# Mutating a minibinder against a DUF2750 protein

The site on the DUF2750 domain-containing protein of Thalassospira lucentensis posed a problem of mixed chemistry. Its helices, strands and loop placed charged groups beside nonpolar side chains, so a binder had to cover greasy surface without stranding a charge. Every statement about binding came from predicted structures, and nothing was measured.

Target sequence: MSAQTNSTQTNPAPNTDRYTDFLTAVADFEGVWGLYRNGWLIYPGADDQAFCPFFPSQDAAADWEEGAKTGYIPTAITLVELMEGVLPDLAKNNVAAGIFPTRTDGPFLPSHDQLARDLITAFKASLGSK

Starting binder: DLAAAAGIDFEALGTPEEAHSTRRRIIRLIVEAAESDDPEERALLPELIALFEENVAFEEERWPEGESEEFFREHPRYYSQSARLLELLLASA

Predicted structure:
């Protein structure tokens, strides 16, 4: 079982570069990248907190998977599929949404509601309004 | 014509990039109208939604879902979900 680093902070200071980069990329793409193989990857995290990883690009997903050696395939889903399908299922099963882990950094772990709000805000901002 | 007033010319959309930008511009106009305090601006919503649907139909005819254009590998379009995306945006207000 692969352990993840540095993902257990309950009240982290914002790492605005990586989380914001994720939101920006997802808003522009109107979709997100996960890891899929007959189901979305559920990865054991620190302190027994399982998470499902999401990435801003195919390359980011592939790079993390290469280190984690899961054999799962980078797969895109739409923002709608994420918000109405995958996130509610994760919440029901007590699985965190693990945002943009890298080889050296663990994922951001927003609540499912906070992630949904952040995605909508980022999408509206990406449209050029104010 | 609302398309002309908004500066949108479907027949001039020659690239996936232009179509992507135009669709997002229409979505912005819809969100702005829906969130406006001005009843006359809000009254534009049915016509703006019709414009959005016309744009989606044009794009789907020009670049059917599953086309191999390189741009769509990085900016997939899911025409069947476009209306639901608008609903999510508007319900969050």
């Amino acid at each position: 079982m692969s352990a993840q680093t540095n993902s257990t902070q309950t009240n982290p200071a914002p790492n605005t570069d990586r989380y914001t980069d994720f939101l920006t990329a997802v808003a522009d793409f109107e979709g997100v990248w996960g890891l899929y193989r007959n189901g979305w990857l559920i990865y054991p995290g620190a302190d027994d907190q399982a998470f499902c990883p999401f990435f801003p690009s195919q390359d980011a997903a592939a790079d993390w998977e290469e280190g984690a050696k899961t054999g799962y395939i980078p797969t895109a889903i739409t923002l709608v599929e994420l918000m109405e399908g995958v996130l509610p299922d994760l919440a029901k099963n007590n699985v965190a949404a693990g945002i943009f882990p890298t080889r050296t950094d663990g994922p951001f772990l927003p609540s499912h509601d906070q992630l949904a709000r952040d995605l909508i805000t980022a999408f509206k901002a990406s449209l050029g309004s104010k | 014509d609302l398309a002309a007033a908004a500066g949108i010319d479907f027949e001039a959309l020659g690239t996936p990039e232009e179509a992507h930008s135009t669709r997002r511009r229409i979505i912005r106009l819809i969100v702005e109208a829906a969130e406006s305090d001005d009843p006359e601006e809000r009254a534009l919503l049915p016509e703006l939604i019709a414009l959005f649907e016309e744009n989606v139909a044009f794009e789907e005819e020009r670049w059917p879902e599953g086309e191999s254009e390189e741009f769509f590998r990085e900016h997939p379009r899911y025409y069947s979900q476009s209306a639901r995306l608008l609903e999510l945006l508007l319900a969050s207000a």

The 93-residue binder began with helix 2 against the target's Glu30, Lys124 and Leu127, and helix 4 against its Val80, Glu84, Ile120 and Phe123. A script made each mutant from the current lead, initially this starting design, and the two were compared.

## Mutant 1

R23Y with L85Y was predicted to weaken binding. On binder helix 2, Arg23 had formed a salt bridge with target Glu30, which the neutral tyrosine only grazed. On helix 4, Tyr85 kept the leucine's packing against target Val80 and Phe123 and added Leu79. Either the lost charge or the added bulk could have been responsible.

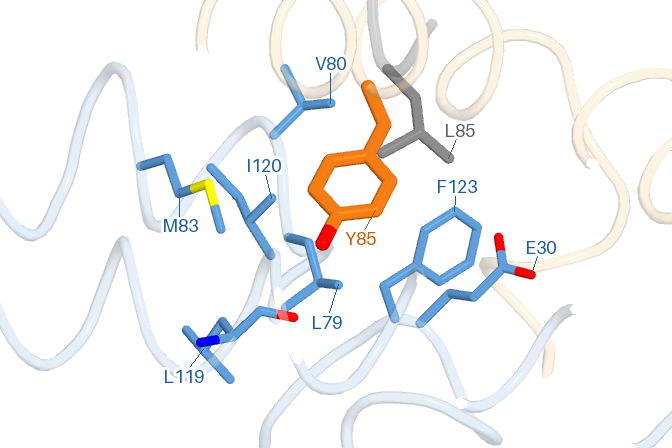
L85Y near target Leu79, Val80 and Phe123, with the old side chain gray, the new one orange and target residues blue. These views use one predicted model apiece and draw its polar contacts as dashes; the description keeps to bonds found in a majority of the models.

## Mutant 2

Pairing R28I with L85W weakened predicted binding sharply. Binder Arg28, on helix 2, had hydrogen-bonded to the backbone of target Leu127 and touched Gly128; isoleucine retained only packing on Leu127. Binder Trp85 reached further, to target Leu79 and Met83, but binder Ile27 and Gln81 lost packing, suggesting that the large ring disturbed the fit.

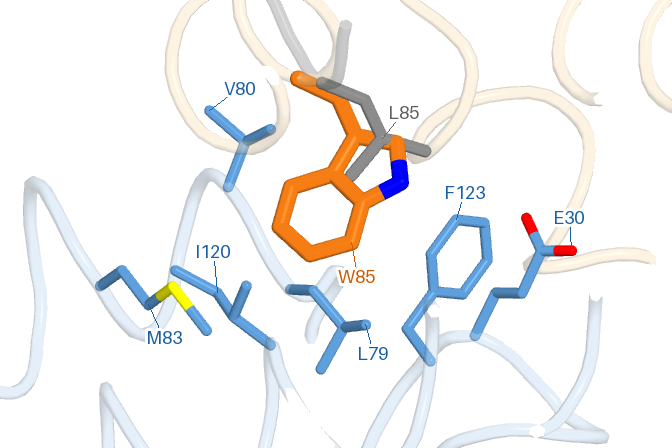
L85W near target Leu79, Val80, Met83 and Phe123.

## Mutant 3

V31Q and R73M left predicted binding essentially unchanged, and the current lead stayed. On binder helix 2, Gln31 rested against target Lys124, which valine had only brushed. On helix 4, Met73 lost the arginine's glancing contact with target Phe29. Both positions appeared peripheral.

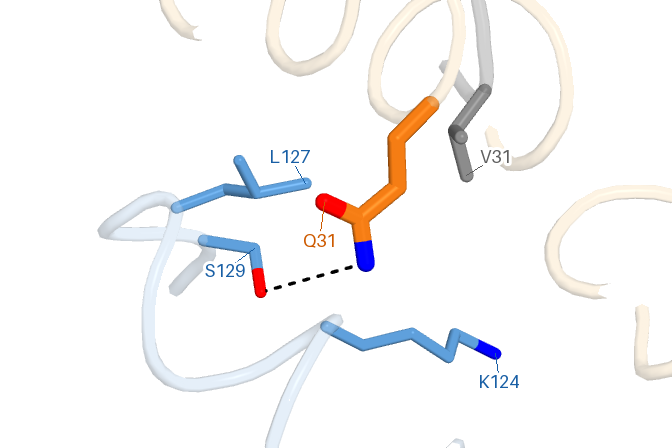
V31Q near target Lys124 and Leu127.

## Mutant 4

L89D was predicted to weaken binding greatly. Binder Leu89, late in helix 4, had lain against target Ile120, Phe123 and Lys124. Aspartate formed a salt bridge with that lysine but left the phenylalanine, and the binder shifted. The ion pair probably could not repay the cost of stripping water from a carboxylate beside nonpolar surface.

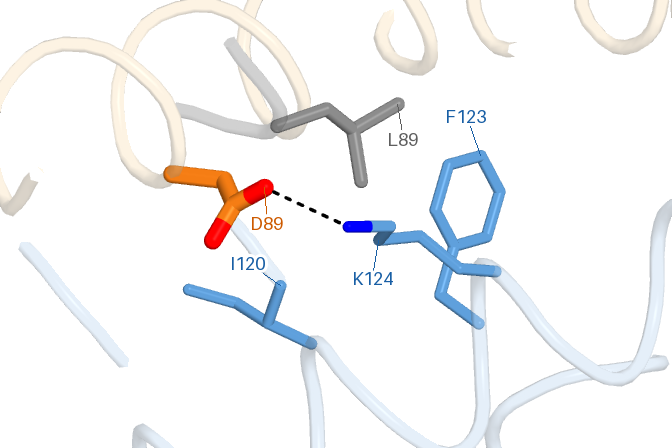
L89D near target Ile120, Phe123 and Lys124.

## Mutant 5

With E35V and L89F, predicted binding weakened severely. Valine removed the charge that had paired Glu35, on binder helix 2, with target Lys124, while phenylalanine enlarged position 89. The complex could not be modelled reliably, so the new contacts were unknown.

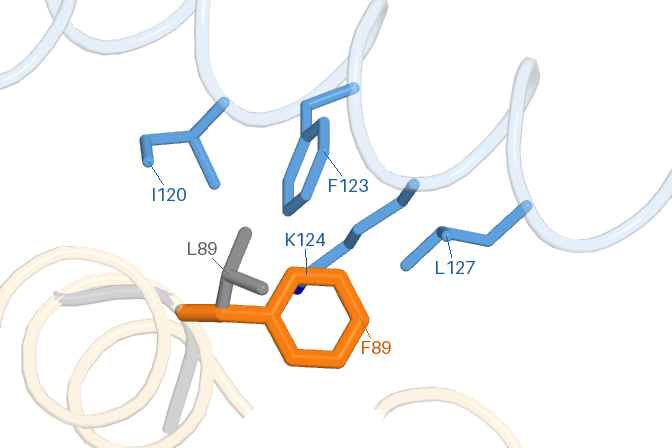
L89F with target Ile120, Phe123, Lys124 and Leu127.

## Mutant 6

R23K plus E32K made no appreciable difference to predicted binding and was not kept. Binder Lys23 preserved the salt bridge to target Glu30, suggesting that either positive side chain would serve. Position 32, also on helix 2, made no lasting target contact with either charge.

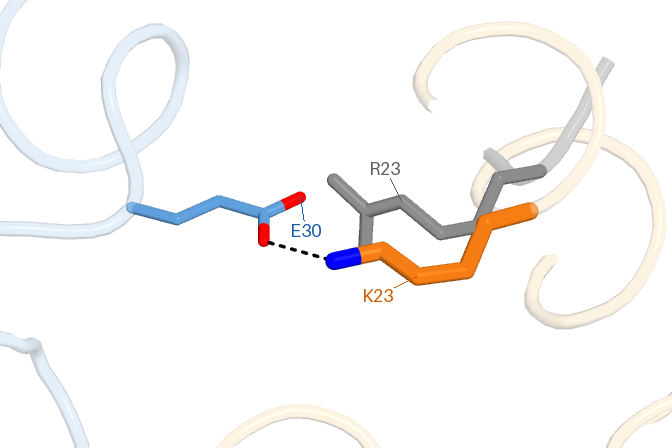
R23K beside target Glu30.

## Mutant 7

L89F alone was predicted to weaken binding substantially. The ring kept the leucine's contact with target Lys124 but lost Ile120 and Phe123, and binder Ser92 lost its hydrogen bond to that lysine. Nonpolar character was evidently insufficient, perhaps because a rigid ring fitted poorly.

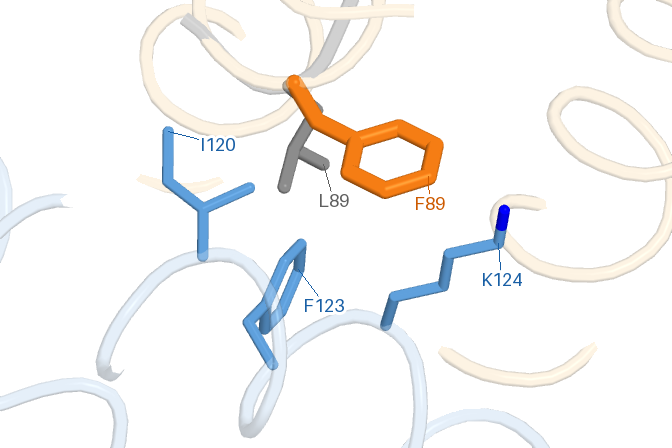
L89F near target Ile120, Phe123 and Lys124.

## Mutant 8

E74F with L89V was predicted to strengthen binding and became the current lead. Binder Val89 gave up target Ile120 but, unlike aspartate or phenylalanine, retained Phe123 along with Lys124. On helix 4, Glu74 had skimmed target Phe29, and Phe74 made no persistent contact. Binder Ile27 gained target Phe123, and binder Tyr78 hydrogen-bonded to Glu30, although Ser92 again lost its bond. The helices may have settled better, but neither mutation could be credited alone.

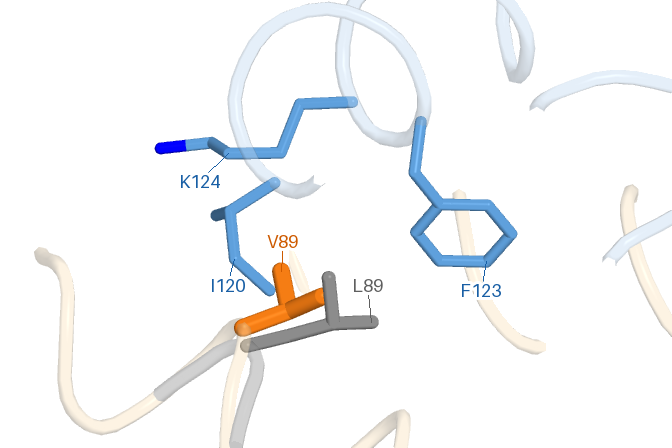
L89V near target Ile120, Phe123 and Lys124.

## Mutant 9

Together on helix 4, E70K, R84Y and L85F were predicted to weaken binding considerably. Binder Tyr84 replaced the arginine's salt bridge to target Glu84 with a hydrogen bond, and binder Phe85 traded target Val80 for Leu79. Position 70 stayed clear of the target. Binder Arg23 also lost target Glu30, so forfeited charge pairing was a plausible cause.

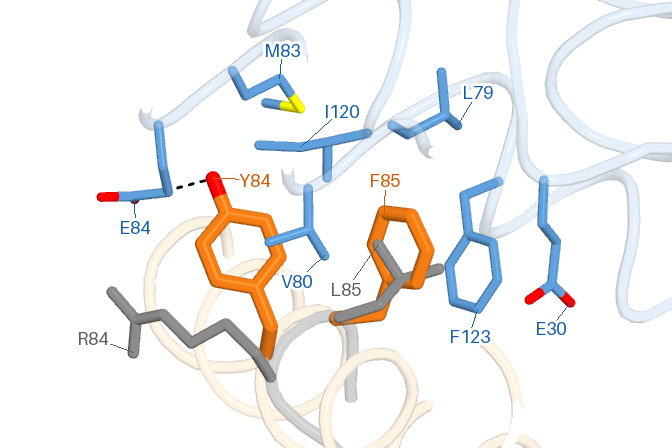
L85F and R84Y near target Leu79, Val80, Glu84 and Phe123.

## Mutant 10

Predicted binding weakened with F72H, L85Y and L88H, all on helix 4. Binder Phe72 had covered target Phe29, Ala76, Ile77 and Thr78; the more polar histidine let go, and binder Phe74 partly took over. Binder Tyr85 added target Glu30 and Leu79, while His88 added Met83 and a hydrogen bond to Glu84. These gains apparently failed to compensate.

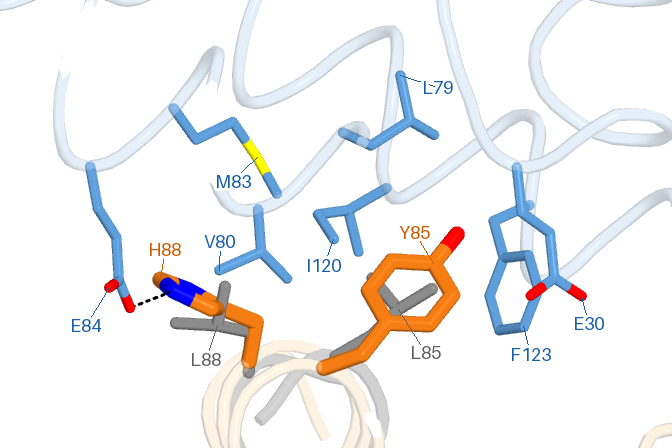
L85Y and L88H near target Glu30, Leu79, Met83 and Glu84.

## Mutant 11

The helix 4 combination P76N, Y78R and Q81S strengthened predicted binding and became the current lead. Binder Tyr78 had hydrogen-bonded to target Glu30; arginine lay against that residue and bonded to the Phe29 backbone, bringing positive charge to an acidic region. Binder Ser81 kept target Val80 but lost the glutamine's bond to Thr78. Position 76 stayed off the interface, though replacing proline may have eased the helix.

Binder Arg24 also gained a salt bridge to target Asp28, and binder Phe74 settled on target Phe29 and Ala76. Individual contributions remained unresolved.

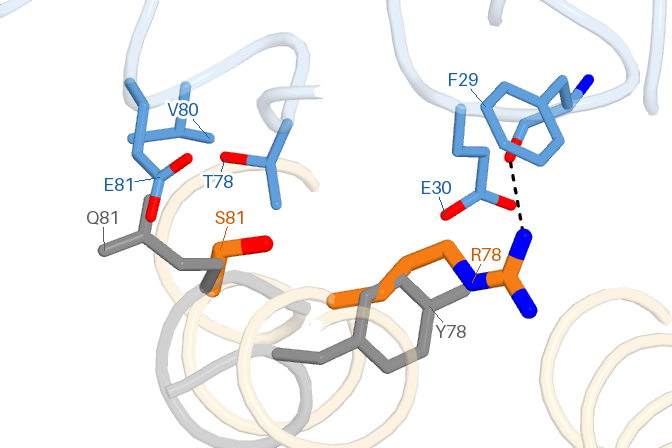
Q81S and Y78R near target Phe29, Glu30, Thr78 and Val80.

## Mutant 12

F74I and R84L were predicted to weaken binding. Binder Ile74 touched the same target residues as the phenylalanine now did: Phe29, Ala76, Ile77 and Thr78. Binder Leu84 kept target Val80 but could not pair with Glu84. That missing salt bridge was the clearest loss, though the smaller residue at 74 may also have mattered.

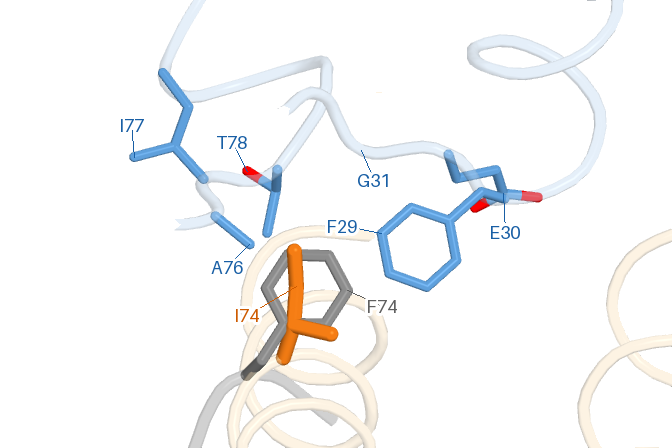
F74I near target Phe29, Ala76, Ile77 and Thr78.

## Mutant 13

R24Y, R84M and L85F brought a large predicted weakening of binding. Arg24, on binder helix 2, had made salt bridges to target Asp28 and Glu30 and hydrogen bonds to Ala27 and Ser126. The mutant removed both this charge and that of binder Arg84 while enlarging position 85. No trustworthy bound arrangement emerged to show what replaced them.

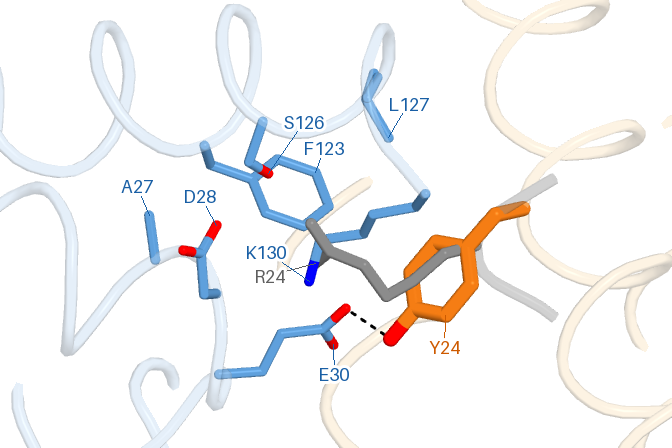
R24Y with target Ala27, Asp28, Glu30 and Ser126.

## Mutant 14

On its own, R28I was predicted to weaken binding. Binder Ile28 still touched target Leu127 but lost the arginine's hydrogen bond to its backbone and the contact with Gly128. A long hydrogen-bond donor seemed better suited to this end of the target helix.

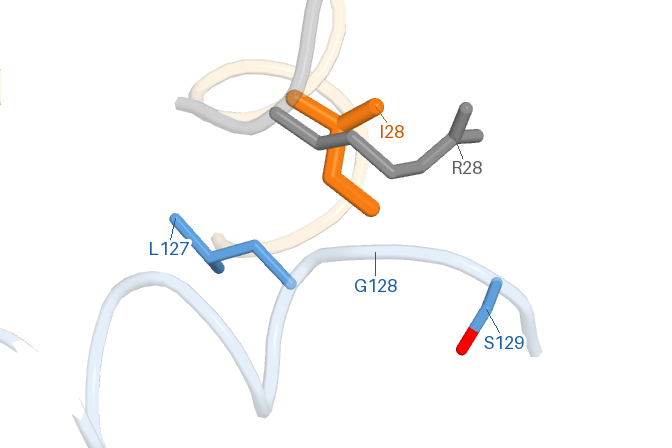
R28I near target Leu127 and Gly128.

## Mutant 15

The mutant carrying F74I, R77M and V89M had weaker predicted binding. On binder helix 4, Arg77 had bonded to the backbone of target Ala76 and paired with Glu81; methionine merely rested on Thr78. Binder Ile74 lost target Ile77 and Thr78, while binder Met89 added Leu127. The extra nonpolar contact apparently did not offset these losses.

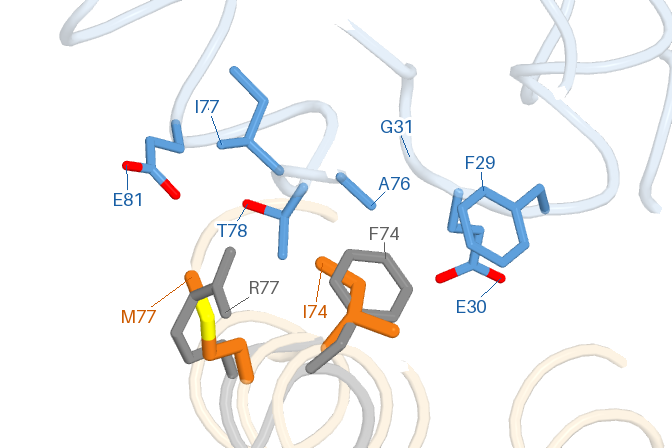
F74I and R77M near target Phe29, Ala76, Thr78 and Glu81.

## Mutant 16

R24K, F74I and R84Q were predicted to weaken binding markedly. Binder Lys24 kept hydrogen bonds to target Ala27 and Ser126 but lost the salt bridges, perhaps lacking arginine's broad, forked tip. Binder Gln84 scarcely reached target Val80 or Glu84, whereas Ile74 kept the phenylalanine's partners. The lost ion pairs were the likeliest explanation.

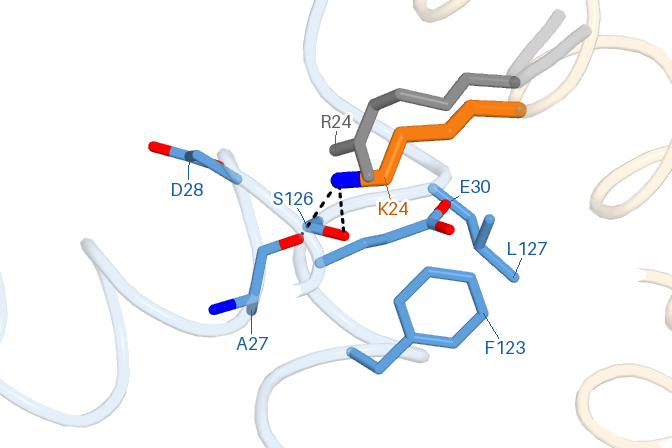
R24K near target Ala27, Asp28, Glu30 and Ser126.

## Mutant 17

Predicted binding was also much weaker with R24H and F74V. Binder His24, shorter and largely neutral, hydrogen-bonded to target Glu30 but lost the salt bridges and the bonds to Ala27 and Ser126. Binder Val74 retained the phenylalanine's partners, which pointed toward position 24 without isolating it.

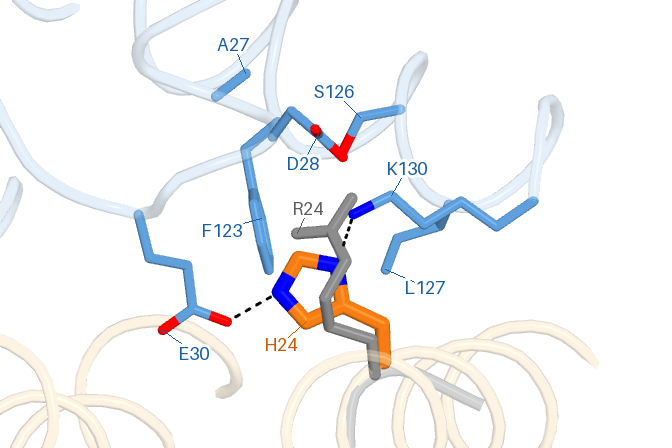
R24H near target Ala27, Asp28, Glu30 and Ser126.

## Mutant 18

L13I was predicted to strengthen binding and became the current lead. Neither side chain at this binder loop position made sustained target contact. Binder Leu85 gained target Glu30, but it had done so in rejected mutants too, so the contacts did not explain the result.

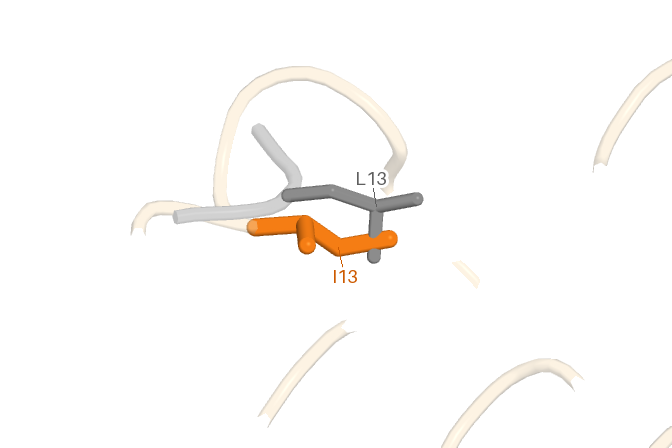
L13I, with no target residue close enough to be drawn.

## What the predictions favored

The best design carried L13I, E74F, P76N, Y78R, Q81S and L89V. Its interface was modelled with confidence, and its predicted binding was far stronger than the starting design's.

Final binder: DLAAAAGIDFEAIGTPEEAHSTRRRIIRLIVEAAESDDPEERALLPELIALFEENVAFEEERWPEGESEEFFRFHNRRYSSSARLLELVLASA

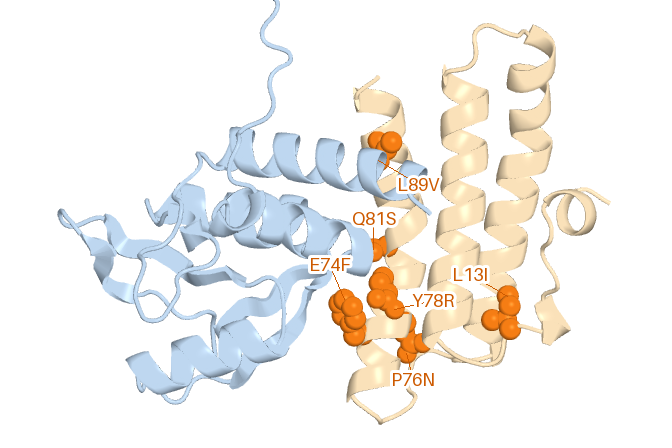
The final complex, with the target pale blue, the binder pale orange and side chains that differ from the start as orange spheres.

The predictions favored positive binder side chains facing the target's acids: Arg24 at Asp28 and Glu30, arginine or lysine at 23 and Arg78 beside Glu30, Arg77 at Glu81, and Arg84 at Glu84. They also favored keeping binder Arg28 by target Leu127, and the pair between binder Glu35 and target Lys124.

Nonpolar contact came from binder Phe74 over target Phe29 and the Ala76–Thr78 strand, and from aliphatic Ile27, Leu85, Leu88 and Val89 around the target's Val80, Ile120, Phe123 and Leu127, with small Ser81 alongside.

The clearest changes to avoid were aspartate or phenylalanine at binder position 89 and isoleucine at 28, each tested alone. Aromatic rings at 85, smaller residues at 74 and replacements for Arg24, Arg77 or Arg84 were also disfavored, though only ever in combination with other mutations.